User: Which surface of Campylobacterota acylphosphatase does this nanobody (VHH) cover?

Target: MEWYRFIIFGKVQGVFYRKFVSQAMMKKHYKGYIQNLDDGTVEVVAEVFDDDFNTFMAILNEGSPSSLVEDIQYEIIDDAEFTTDGFEIRY

Starting nanobody: QWQLVESGGGLVQAGGSLRLSCTASGFSIINFALGWYRQTAGNEREWVAFILVDGSTIYADSVKGRFTISRDNAKNTVYLQMNSLKPEDTAVYYCAADDQKGRHDSWGQGTPVTVSS

In silico complex, binder last:
């Protein structure tokens, strides 16, 4: 398992993206957070196991009925300076 | 103290109509996407209809053609006109708002709708 940072580009703010993604992640019991960034993108930081990566990407790409995901960039990160028992929206 | 308060639910016969209202306090809805969700016991909340800042609307397939979402920015209110109601529309209905500043999501108490056969 690794910690990932995802940056989601597209029509992803003001379209219920965070609400749909966070609900789907909680249903799968994934751990992390989702946050709107000032540049119009969405950031997701999460603990992702190898077997779950494709499911995780599918959730991020599906988003909400009103969103349009244009690109997802990601990187493995060494230290997530947070503790969470689930998946949360940050502000 | 941002609040969304739903109202207008009740008991109605199949084929009937109801109009739900959701009034915001503590913020103006003009720059928010707004939506309606519904929930039956033991199930996750499901989306019903969204109205975006540009006025465009989107509906779940199960309600398309029967339900209409609208907004009145001067009254700080979003509406859901529900026509041709079916027993499967029975649920607690919730409204929601989404802004770009990433405010914490909260749900009100909802407004219960019961459609009798």
């Amino acid at each position: 398992m690794e910690w990932y940072r995802f940056i989601i580009f597209g029509k992803v703010q003001g379209v219920f993206y965070r609400k749909f993604v966070s609900q789907a992640m909680m249903k799968k019991h994934y751990k992390g957070y989702i946050q709107n960034l000032d540049d119009g993108t969405v950031e997701v930081v999460a603990e992702v196991f190898d077997d779950d990566f494709n499911t995780f990407m599918a959730i991020l790409n599906e988003g909400s009925p009103s969103s349009l995901v244009e690109d997802i960039q990601y990187e493995i990160i060494d230290d997530a300076e947070f503790t969470t028992d689930g998946f949360e929206i940050r502000y | 103290q941002w609040q969304l308060v739903e109202s207008g639910g009740g008991l109605v016969q199949a084929g009937g109509s109801l109009r739900l209202s959701c009034t915001a306090s503590g913020f103006s809805i003009i720059n928010f996407a707004l939506g309606w969700y519904r929930q039956t016991a033991g199930n996750e909340r499901e989306w019903v209809a969204f109205i975006l800042v540009d006025g465009s609307t989107i509906y779940a397939d199960s309600v398309k053609g029967r339900f209409t979402i609208s907004r009145d920015n001067a009254k700080n209110t979003v509406y859901l006109q529900m026509n041709s109601l079916k027993p499967e529309d029975t649920a607690v209905y919730y409204c929601a708002a989404d802004d770009q500043k990433g405010r914490h999501d909260s749900w009100g108490q909802g407004t219960p709708v019961t459609v009798s056969s």

Model: It covers the target's G14–V15–F16 loop, the adjoining helix with R18, K19 and F20, and a second loop at P65 and S66. Nanobody residues Y37, W47 and F50 lie against the hydrophobic patch formed by F16, F20 and P65. The nanobody's D98, D105 and E44 form salt bridges with target R18, K19 and K27, respectively.

Every structure and binding effect here is computed rather than measured. Numbering runs sequentially along each chain, without an antibody scheme. Each mutant is compared with the parent sequence, meaning the best design up to that point.

User: What does R103→L in CDR3 do?

Model: R103→L is predicted to be beneficial and enters the parent sequence. The arginine only grazes target Y91, and the leucine has no consistent target contact in this model, so contacts do not explain the gain. One possibility is that losing a positive charge helps the nanobody face a surface bearing R18 and K19.

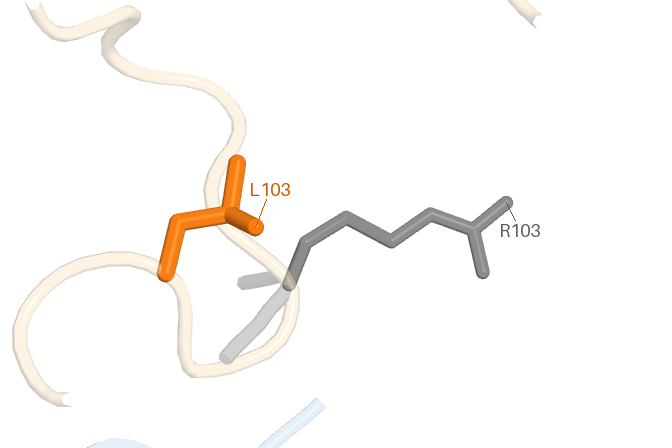
R103→L with the old binder overlaid on the new pose, the old side chain gray and the new one orange; target residues, blue in close-ups, are too distant to appear here. The close-ups each come from a single predicted structure, whose polar contacts are dashed; a bond that most other predictions lack is treated as absent in the text.

User: And G102→D, next door?

Model: This mutant outperforms the parent sequence in silico, so D102 is kept. The glycine makes only glancing contact with target Y91, whereas the aspartate hydrogen-bonds through its backbone to target R18. Because that bond uses the main chain, the side chain may help indirectly, by restricting a flexible loop or adding negative charge near a basic patch.

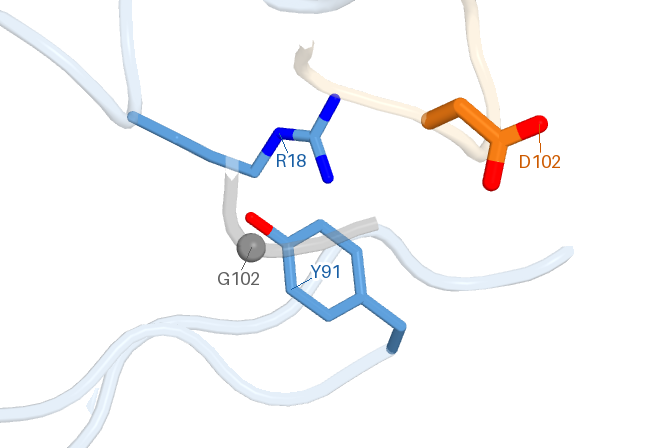
G102→D with target R18 and Y91.

User: How does D99→R, also in CDR3, fare?

Model: It is predicted to diminish binding sharply and is dropped. R99 retains the backbone hydrogen bond to target R18 and adds one to N36, while nanobody D98 gains a bond to the backbone of target G14. However, the nanobody loses the backbone bonds from Q100 to target N36 and from K101 and D102 to target R18. Reversing a charge near R18 plausibly rearranges the loop at a net cost.

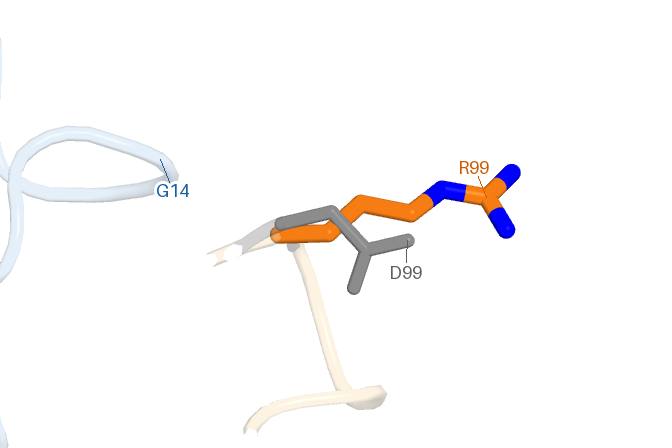
D99→R with target G14.

User: What about D98→H?

Model: D98→H underperforms by a wide margin in silico, so the aspartate stays. In the parent sequence, this CDR3 residue rests against target G14 and F16, hydrogen-bonds to the backbone of V15 and F16, and pairs with the charge of R18. The mutant cannot be placed reliably on the target, leaving its contacts unknown. A compact carboxylate can accept bonds from backbone amides while pairing with arginine, a combination that the larger, mostly neutral histidine probably cannot reproduce.

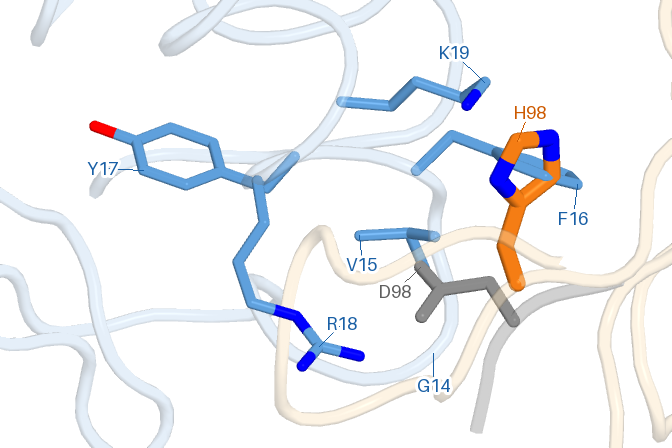
D98→H overlaid on the parent's pose, with target G14, V15, F16, Y17, R18 and K19.

User: Suppose D98→W comes together with L103→W?

Model: The pair is predicted to be strongly deleterious, and neither change is kept. It removes the D98 carboxylate along with L103, which in the current parent sequence lies against target F16, K19 and Y91. No trustworthy pose emerges for the tryptophans. Given the histidine result, losing D98 may be enough to explain this, but the two effects cannot be separated.

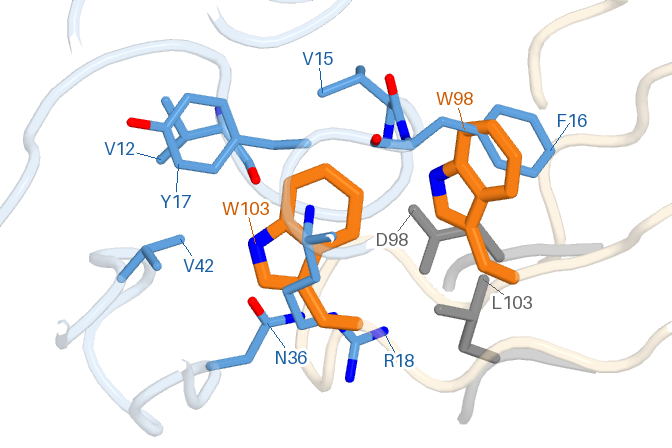
D98→W and L103→W overlaid on the parent's pose, with target V12, V15, F16, Y17, R18, N36 and V42.

User: In CDR1, what comes of A33→T with G35→Y?

Model: Together they are predicted to boost binding, and both join the parent sequence. T33 keeps alanine's contact with target F16 and adds a hydrogen bond to the backbone of G14. Where G35 scarcely reaches F16, Y35 sits against target F16, K19 and F20 and hydrogen-bonds to K19. In exchange, nanobody Y37 loses contact with K19 and F20, and L52 with S66. The added bonds and fuller coverage of the aromatic patch appear to outweigh those losses, though neither change can take the credit alone.

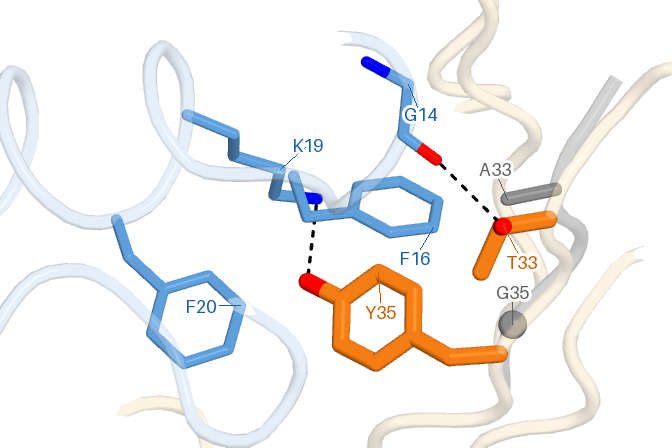
A33→T and G35→Y with target G14, F16, K19 and F20.

User: What happens with Y35→G, Q100→R and L103→R combined?

Model: This mutant greatly underperforms in silico and is discarded. G35 gives up the tyrosine's contacts and merely brushes target F16, while R103 trades leucine's packing for a faint touch on Y91. In CDR3, R100 meets target Q13 but lacks glutamine's backbone bond to N36. Nanobody Y37, L52 and I58 pick up contacts, but the hydrogen bonds from D98 to target V15 and from D99 and K101 to target R18 disappear. Lost packing and added positive charge could both contribute.

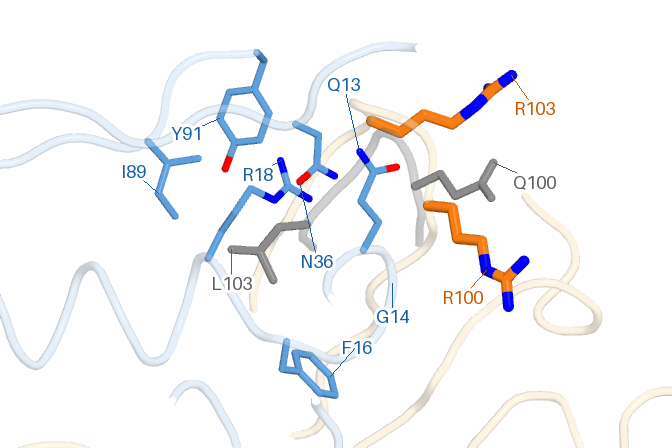
Q100→R and L103→R with target Q13, G14, F16, R18, N36, I89 and Y91.

User: And Y35→G and L103→R with Q100→V instead?

Model: That combination is also predicted to be highly deleterious, so the parent sequence stands. V100 preserves the backbone bond to target N36 and touches Q13, yet positions 35 and 103 again lose nearly all their contacts. Nanobody Y37, I58 and W107 gain some packing, and K101 loses its bond to target R18. A large drop with either residue at 100 points toward the two shared reversions, without proving it.

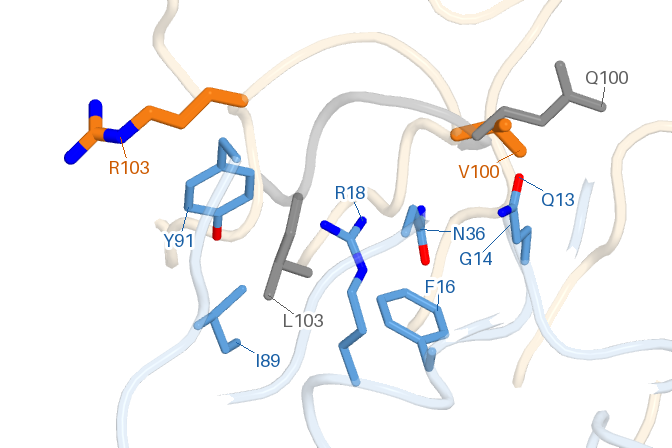
Q100→V and L103→R with target Q13, G14, F16, R18, N36, I89 and Y91.

User: What if L103→R is paired with T33→A?

Model: Predicted binding is greatly diminished, and both changes are set aside. The mutant has no dependable pose to inspect. It lacks the threonine that bonds to target G14 and the leucine that covers F16, K19 and Y91, and keeping nanobody Y35 is apparently not enough to compensate.

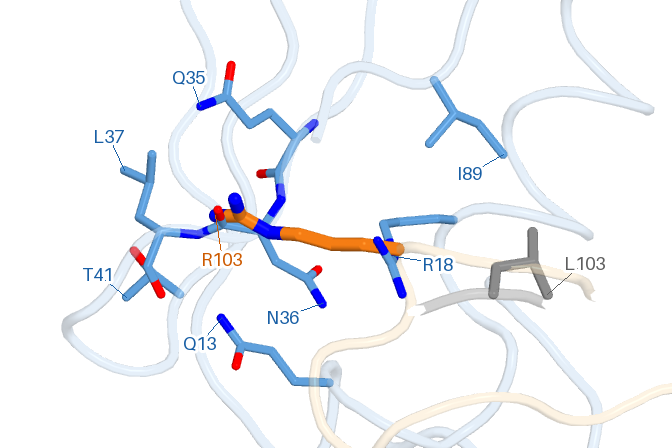
L103→R overlaid on the parent's pose, with target Q13, R18, Q35, N36, L37, T41 and I89.

User: How about L34→Q in CDR1?

Model: L34→Q is predicted to be deleterious, so leucine remains. Both residues only skim target F16, and the contacts offer no explanation. This position usually points into a nanobody's core, where a polar glutamine might unsettle the support for T33 and Y35.

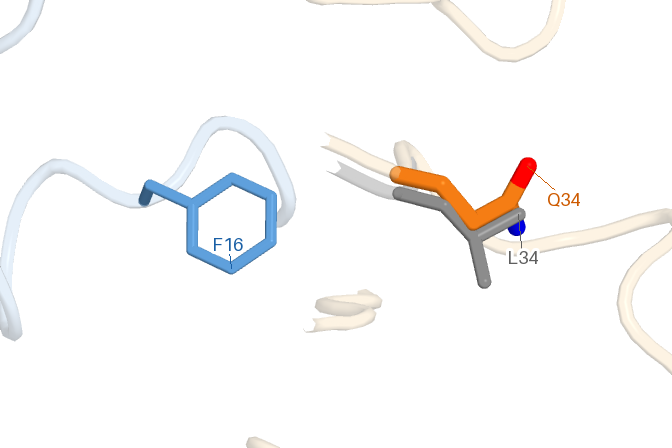
L34→Q with target F16.

User: What do F32→A, Y35→M and L103→I do together?

Model: The triple mutant outperforms in silico and becomes the parent sequence. Position 32 in CDR1 has no persistent target contact before or after. M35 covers target F16, K19 and F20 as tyrosine does, without the hydrogen bond to K19. I103 lies against target R18 and K19, in place of leucine's F16, K19 and Y91. Nanobody Q100 gains contact with target Q13 and a backbone bond to R18, while D99 loses its own bond to R18.

Flexible methionine suits aromatic surfaces, and isoleucine can rest on the hydrocarbon stems of arginine and lysine, but which change drives the gain is unresolved.

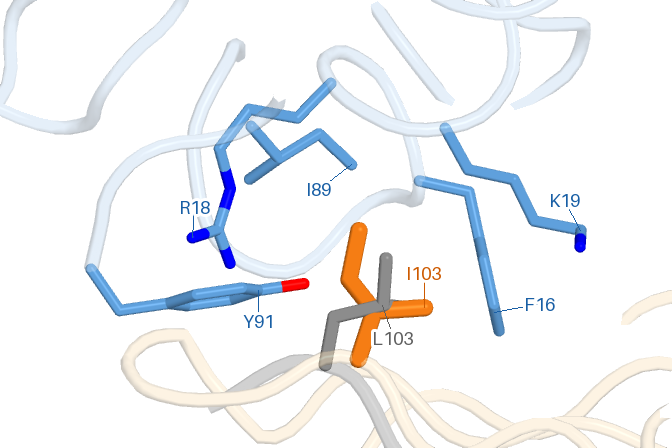
L103→I with target F16, R18, K19, I89 and Y91.

User: What is the effect of A96→W, at the base of CDR3?

Model: It underperforms in silico and is not retained. Alanine already touches target F16, and tryptophan reaches K19 as well. The extra contact brings no predicted benefit, perhaps because the large ring crowds an area that nanobody M35 already occupies.

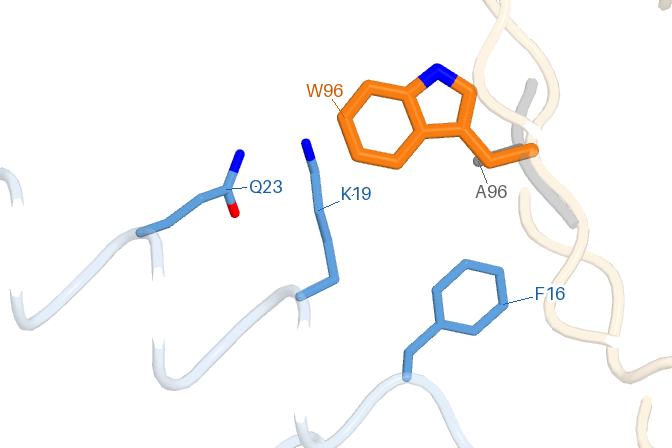
A96→W with target F16, K19 and Q23.

User: And T33→F?

Model: T33→F is predicted to diminish binding severely, so threonine stays. Phenylalanine spreads over target G14, V15 and F16, but has no hydroxyl to bond with the G14 backbone. This suggests that a small polar group suits the loop better than a broad hydrophobic ring.

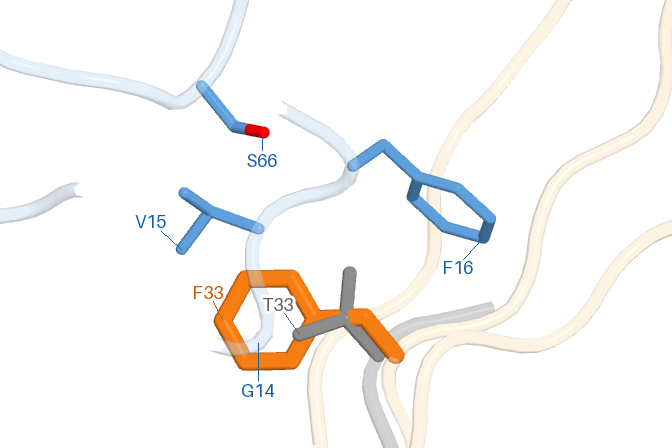
T33→F with target G14, V15, F16 and S66.

User: What does I103→Q give?

Model: The prediction is deleterious, and the parent sequence is unchanged. Glutamine contacts the same target residues as isoleucine, R18 and K19, so the partners alone do not account for it. A flexible polar side chain may fit their nonpolar stems less well.

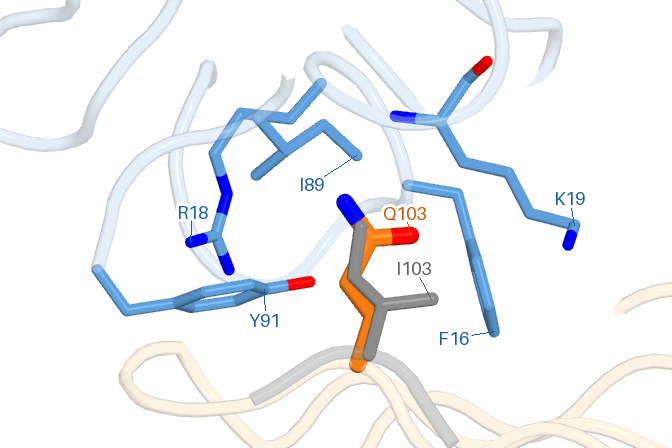
I103→Q with target F16, R18, K19, I89 and Y91.

User: And I103→Y at the same position?

Model: Tyrosine underperforms isoleucine in silico and is not adopted. It keeps contact with target K19 but exchanges R18 for F16. Taken with the glutamine and arginine results, this suggests a preference for a medium-sized aliphatic side chain.

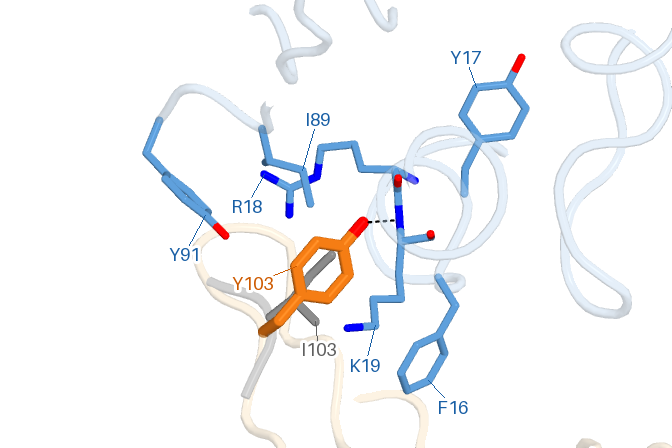
I103→Y with target F16, Y17, R18, K19, I89 and Y91.

User: How does T33→L turn out?

Model: It is predicted to be strongly deleterious, and T33 is retained. Threonine touches target F16 and bonds to G14, while the leucine mutant yields no reliable pose. Like phenylalanine, leucine is larger and lacks a hydroxyl, so bulk, the missing bond or both may be responsible.

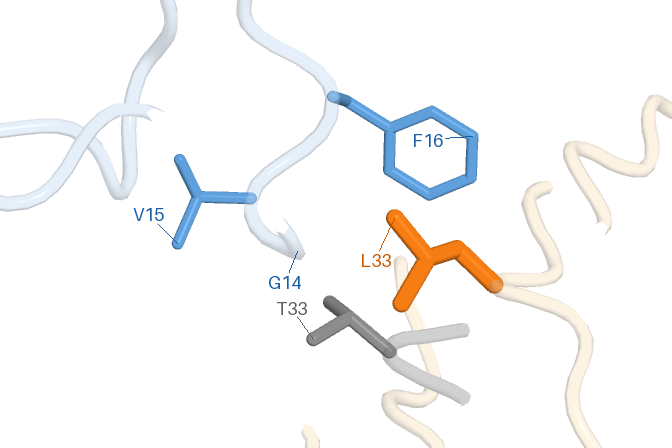
T33→L with target G14, V15 and F16.

User: Which design is best overall?

Model: The current parent sequence, which far outperforms the starting nanobody in silico and has a confidently modelled interface. Relative to the start, it carries F32→A, A33→T, G35→M, G102→D and R103→I.

Final nanobody: QWQLVESGGGLVQAGGSLRLSCTASGFSIINATLMWYRQTAGNEREWVAFILVDGSTIYADSVKGRFTISRDNAKNTVYLQMNSLKPEDTAVYYCAADDQKDIHDSWGQGTPVTVSS

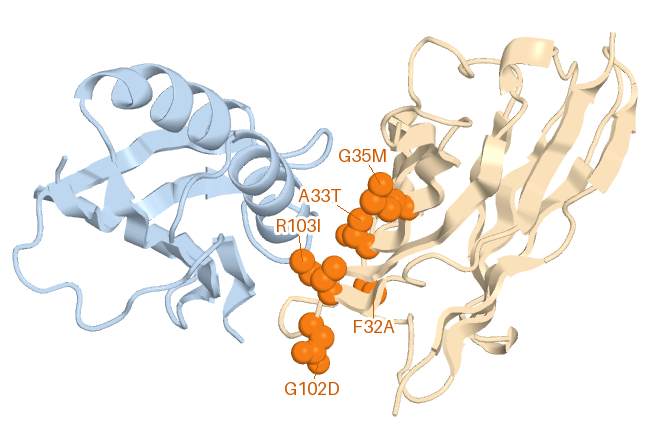
The whole final complex, with the target pale blue, the binder pale orange and side chains that differ from the start as orange spheres.

User: So what does this target want from a binder?

Model: The predictions favor small polar side chains against the target's G14–F16 backbone: aspartate at nanobody position 98, which also pairs with R18, and threonine at 33. Over target F16, K19 and F20, they favor a substantial, largely hydrophobic residue at 35, although methionine and tyrosine appear only alongside other changes. At 103 they favor isoleucine or leucine, and at 102 aspartate over glycine, in a CDR3 whose backbone bonds to target R18 and N36.

Nanobody W47 and F50 cover the patch around target F20 and P65, while E44 and D105 pair with target K27 and K19. These contacts complete the modelled interface, but no mutant tests them.

The predictions argue against replacing D98, adding bulk at 33 or 96, putting glutamine at 34, using glutamine or tyrosine at 103, and placing arginine at 99 or 103, near the target's own positive charges.